The starting design is a nanobody set against an interleukin family protein from birds (Neognathae).

Target sequence: ARDPIRTLSILSYPHSLHKVKSSDRCCVTHHLFNFYIDKVFKHCKTEDSYVNRKISSIANSFLSVKRKLEQCHEQNKCMCGQESTEKFKQILVNYEGLNVTSAAIKSLGELDILLDWMEKSG

Starting design: QVQLQESGGGLVQPGGSLRLSCAASGFTFSSYAMSWVRQAPGEGREWVSSITKRLGLPWYADSVKGRFTIARDNVKNTLYLLMDSLKSDDTAVYYCAKHEYFFDDYAFDYWGQGTQVTVSS

Numbering is sequential along each chain, and residues belong to the binder unless marked as the target's. In CDR2, K53 and R54 meet an acidic patch around target D112 and D116, while L55, L57, P58 and W59 cover a largely nonpolar helical surface. In CDR3, Y101 reaches the acidic patch and F103 rests on target I5, K106 and G109. Framework W47 touches target D3.

All structures and outcomes here are computed, not measured in a laboratory.

## Design 1: R54Q and L57H

R54 forms salt bridges with target D116 and E119, and L57 lies against target K54, I58 and L108. Does the R54Q, L57H design bind more poorly than the start?

Prediction: Yes, far more poorly, and no reliable pose emerges. Lost charge pairing or a polar ring on a greasy surface could be responsible. The start remains the working design.

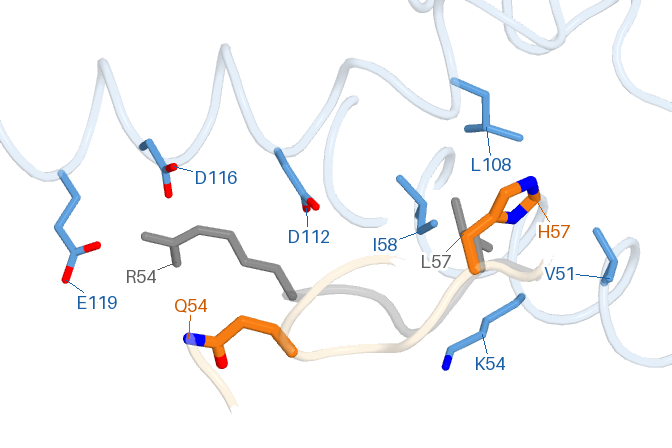
R54Q and L57H laid onto the earlier pose near target I58, L108, D116 and E119, with old side chains gray, new ones orange and target residues blue. Dashes in these pictures mark polar contacts in a single prediction; the discussion ignores those that don't recur across predictions.

## Design 2: F102W

F102, in CDR3, has no steady contact with the target. Does F102W favour binding or disfavour it?

Prediction: It disfavours binding and is dropped. The binder's placement becomes uncertain, perhaps because the loop cannot accommodate a larger ring.

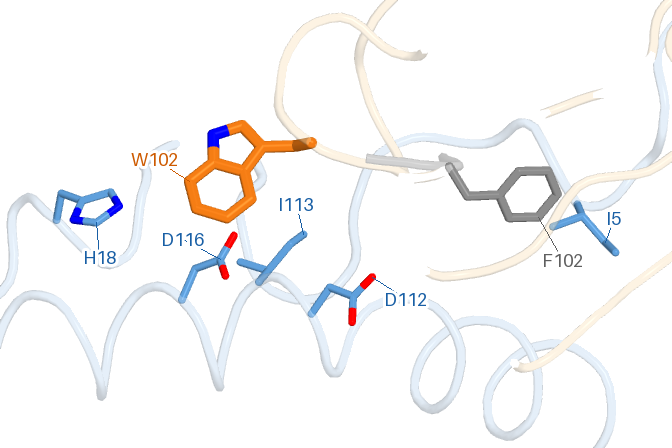
F102W laid onto the earlier pose near target I5, D112 and I113.

## Design 3: R54H and F102V

Besides its salt bridges, R54 touches target D112 and L115, while F102 lacks a partner. Do R54H and F102V together outperform the working design?

Prediction: They do, and both are kept. H54 retains the backbone hydrogen bond to target D112 and trades the salt bridges for a hydrogen bond to target D116. V102 touches target G109. Smaller side chains may fit better, though neither edit can be credited alone.

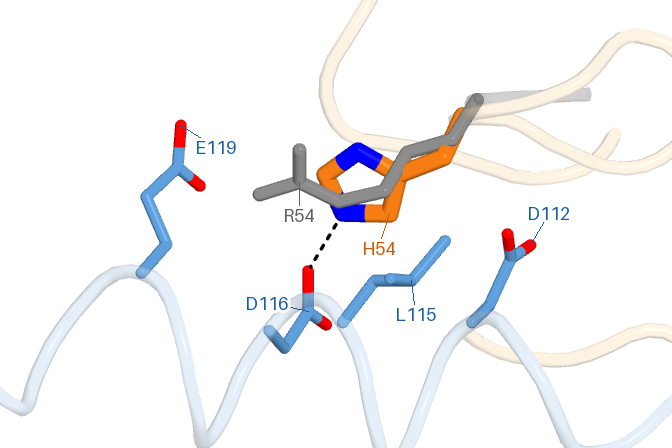
R54H beside target D112, L115, D116 and E119.

## Design 4: L55F and F108Y

L55 rests on target I58 and L115, while F108 in CDR3 makes no lasting contact. Is the pair L55F and F108Y affinity-enhancing, affinity-reducing or neutral?

Prediction: Affinity-enhancing, so both carry forward. F55 also reaches target L111, Y101 now packs against target D116, and Y108 finds no steady partner. Fuller coverage of the nonpolar patch is a plausible reason, but the edits are not tested separately.

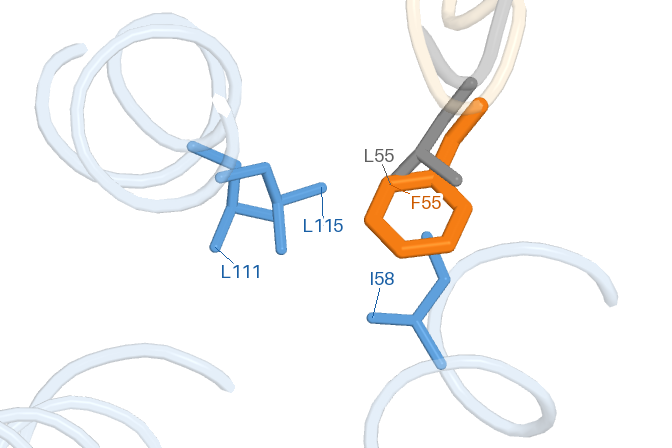
L55F among target I58, L111 and L115.

## Design 5: F55W and P58G

F55 covers target I58, L111 and L115, and P58 touches target V51. Should I expect F55W with P58G to leave binding intact or change it?

Prediction: Expect a large change for the worse, so neither stays. No dependable pose is found. Tryptophan may overfill the patch, or glycine may loosen a loop that proline braces.

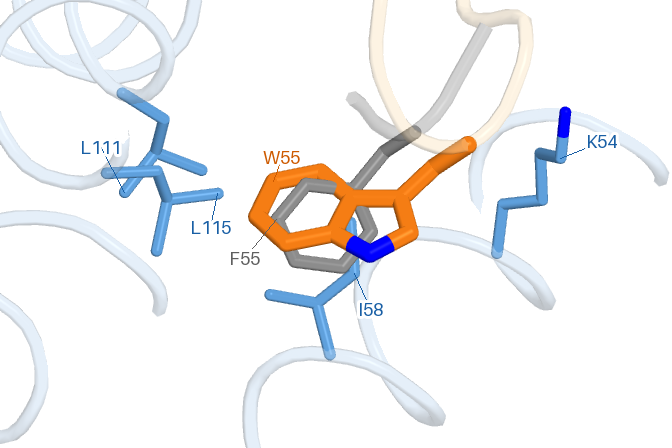
F55W laid onto the earlier pose near target K54, I58, L111 and L115.

## Design 6: A107K

A107, in CDR3, has no regular target contact. A colleague suspects that A107K weakens binding. Is that so?

Prediction: No, modelled binding is stronger, and the edit is kept. K107 has no steady partner either, so the contacts do not explain the gain.

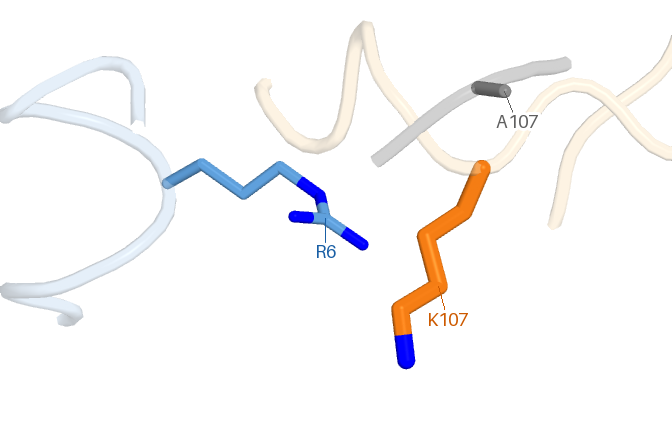
A107K near target R6.

## Design 7: D104G and Y106G

In CDR3, D104 makes no steady contact, while Y106 leans on target D3 and R6. Do D104G and Y106G favour binding or disfavour it?

Prediction: They favour it and join the working design. G104 forms a backbone-to-backbone hydrogen bond with target P4, as G106 and V102 do with target I5. V102 moves from target G109 to P4, and H99 meets target I5. The glycines probably let the loop lie close along the target's N-terminal segment.

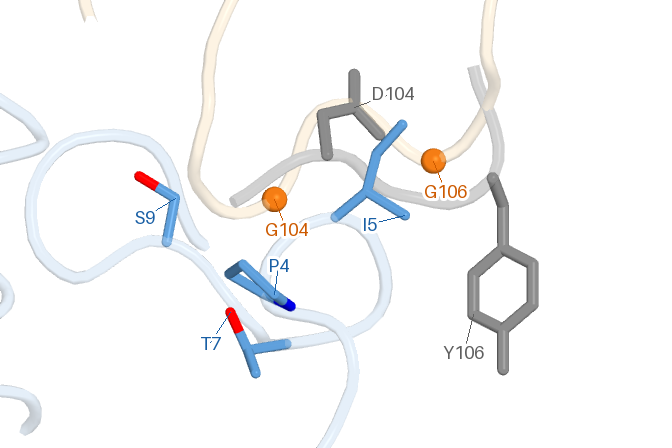
D104G and Y106G near target P4, I5, T7 and S9, with the old binder laid onto the new pose.

## Design 8: G104W and G106Y

G104 and G106 bond to the backbone of target P4 and I5. Does a design with G104W and G106Y outperform the working design?

Prediction: No, it falls far short, and the glycines stay. W104 touches target P4, G109 and E110, and Y106 touches target I5 and R6, but both positions lose their backbone bonds. H99 also leaves target I5. Aromatic packing seems a poor substitute for backbone pairing here.

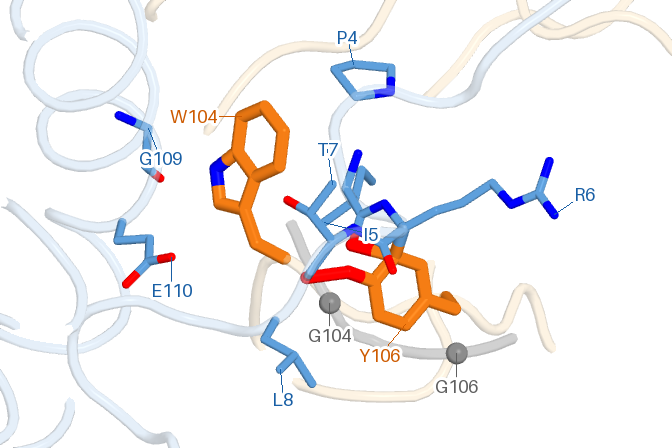
G104W and G106Y near target P4, I5, R6 and E110, with the old binder laid onto the new pose.

## Design 9: G104Y and K107V

G104 pairs with target P4, and K107 now just grazes target I5. Do G104Y and K107V enhance affinity, reduce it or make no difference?

Prediction: They reduce it greatly and are discarded. Y104 lies against target S9 and I113, V107 has no steady contact, and the backbone bonds at positions 102 and 104 disappear. Bulk at 104 again looks disruptive, although K107V may contribute.

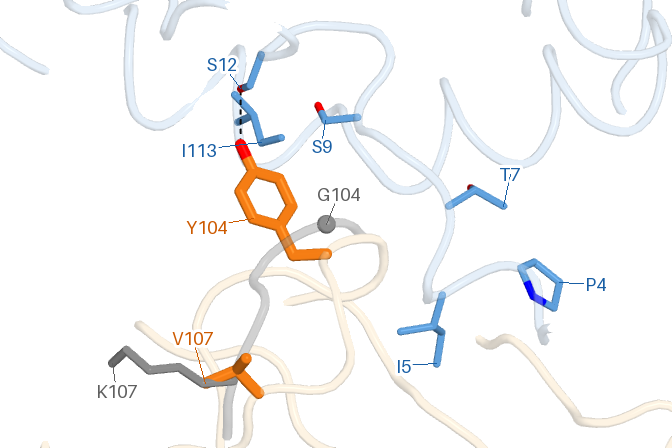
G104Y and K107V near target P4, I5, S9 and I113.

## Design 10: T52V and K53R

In CDR2, T52 brushes target G109 and D112. K53 bonds through its backbone to target D112 and forms a salt bridge with target D116. Should I expect T52V with K53R to alter binding?

Prediction: Yes, much for the worse, so both are dropped. The pose is too uncertain to show why. Arginine preserves the charge, which suggests trouble with its shape or with losing the threonine hydroxyl.

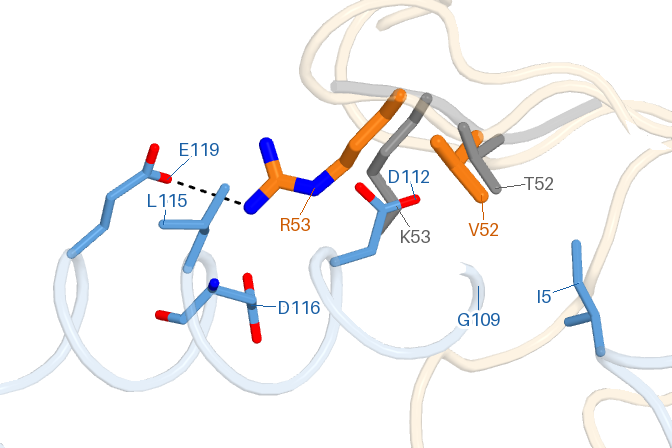
T52V and K53R near target G109, D112 and D116.

## Design 11: L57Q and F103Y

L57 contacts target K54 and L108, and F103 sits against target P4, K106, G109 and E110. Is it true that L57Q with F103Y binds more poorly than the working design?

Prediction: Yes, by a wide margin, and neither is kept. No convincing pose appears. Both edits add polar groups, which may be costly to bury.

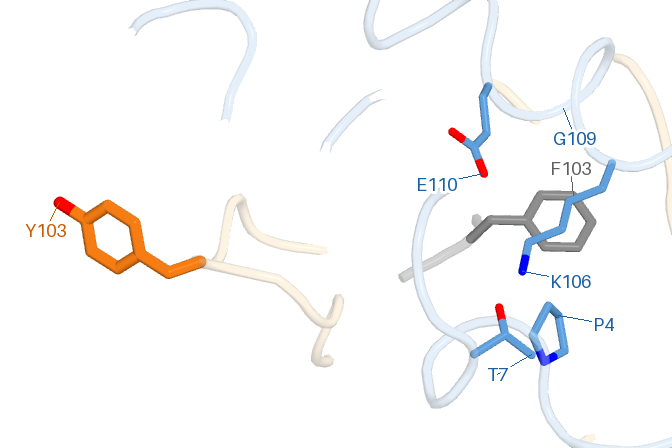
F103Y laid onto the earlier pose near target P4, K106, G109 and E110.

## Design 12: K53N and D105A

K53 pairs with target D116, while D105 in CDR3 touches target I5 and bonds to its backbone. Do K53N and D105A help binding or hinder it?

Prediction: They hinder it severely and are set aside. The binder has no trustworthy placement. Asparagine cannot form the salt bridge, a possible cause, but D105A could also unsettle its loop.

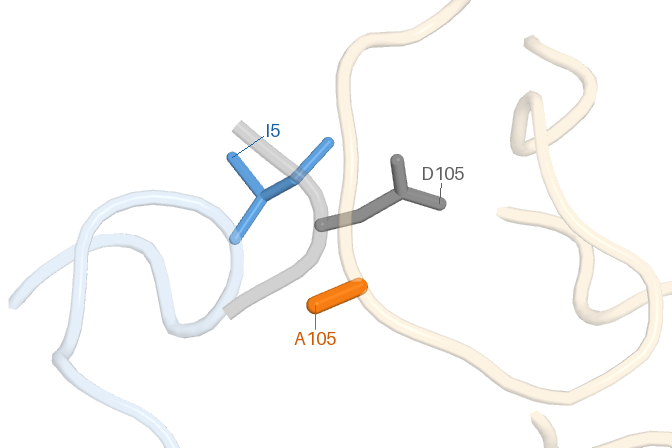
D105A laid onto the earlier pose beside target I5.

## Design 13: D105P

D105 sits between the two glycines, sharing a backbone hydrogen bond with target I5. Does D105P outperform the working design?

Prediction: No, it underperforms, and D105 stays. P105 touches target S12, and positions 104 to 106 lose their backbone bonds. Proline's rigid ring and missing amide hydrogen probably prevent that pairing.

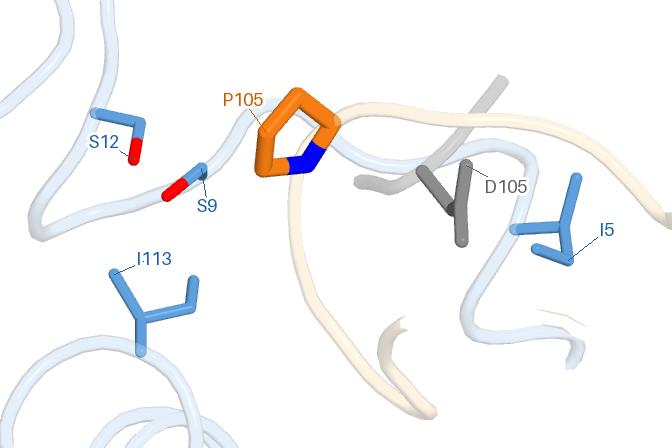
D105P near target I5, S9, S12 and I113.

## Design 14: K53H and Y101I

K53 holds its salt bridge, while Y101 packs against target D112, I113 and D116 and hydrogen-bonds to the last. Is K53H with Y101I affinity-enhancing, affinity-reducing or neutral?

Prediction: Strongly affinity-reducing, so neither carries forward. H53 hydrogen-bonds to target D112 and D116 without a salt bridge, and I101 has no steady contact. The pose shifts, parting L57 from target K54 and P58 from target V51. The original pair likely anchors the binder on the acidic patch.

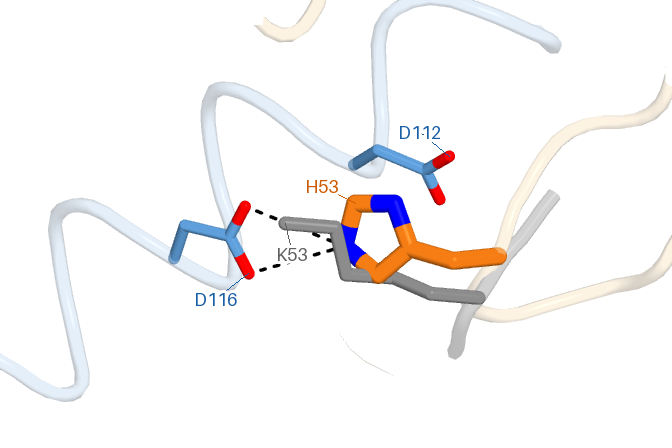
K53H beside target D112 and D116.

## Design 15: K107E

K107 only skims target I5. Should I expect K107E to leave binding intact or change it?

Prediction: Expect it to stay about the same, so K107 remains. E107 also skims target I5, and G104 gains a backbone bond with target T7. The sign of this charge appears to matter little.

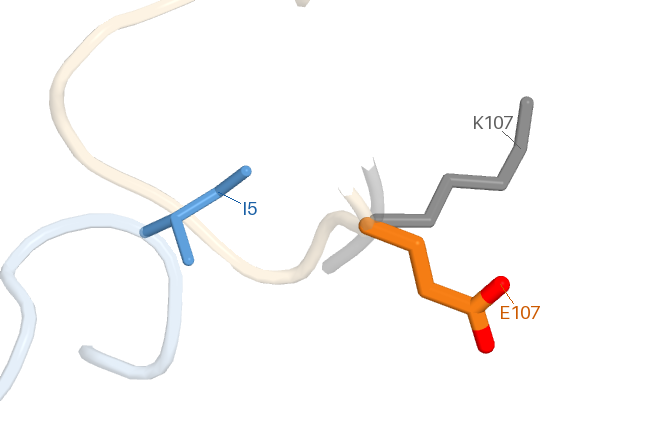
K107E near target I5.

## What does this target want from a binder?

The best design carries R54H, L55F, F102V, D104G, Y106G, A107K and F108Y. It is predicted to bind far better than the start, with a confidently modelled interface.

Final design: QVQLQESGGGLVQPGGSLRLSCAASGFTFSSYAMSWVRQAPGEGREWVSSITKHFGLPWYADSVKGRFTIARDNVKNTLYLLMDSLKSDDTAVYYCAKHEYVFGDGKYDYWGQGTQVTVSS

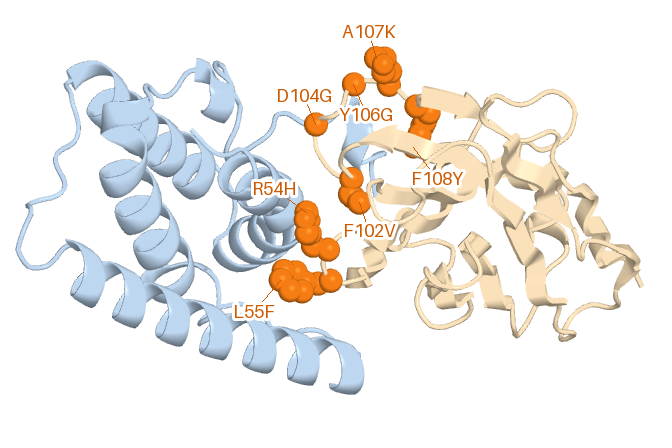
The whole final complex, with the target pale blue, the binder pale orange and side chains that differ from the start as orange spheres.

At the acidic patch of target D112, D116 and E119, the predictions favour lysine at binder position 53 and hydrogen-bonding rings in H54 and Y101. Position 54 does not seem to need a salt bridge.

On the neighbouring helical surface, they favour nonpolar side chains: F55 against target I58, L111 and L115, supported by L57, P58, W59 and F103. Along target P4 and I5, they favour backbone pairing by a compact V102 and the flexible G104, D105, G106 stretch. Position 107 accepts either charge.

The predictions argue against tryptophan at 102 and proline at 105. On the less direct evidence of paired edits, they also discourage large rings at 104 and 106, added polarity at 57 and 103, F55W with P58G, and replacing K53 or Y101.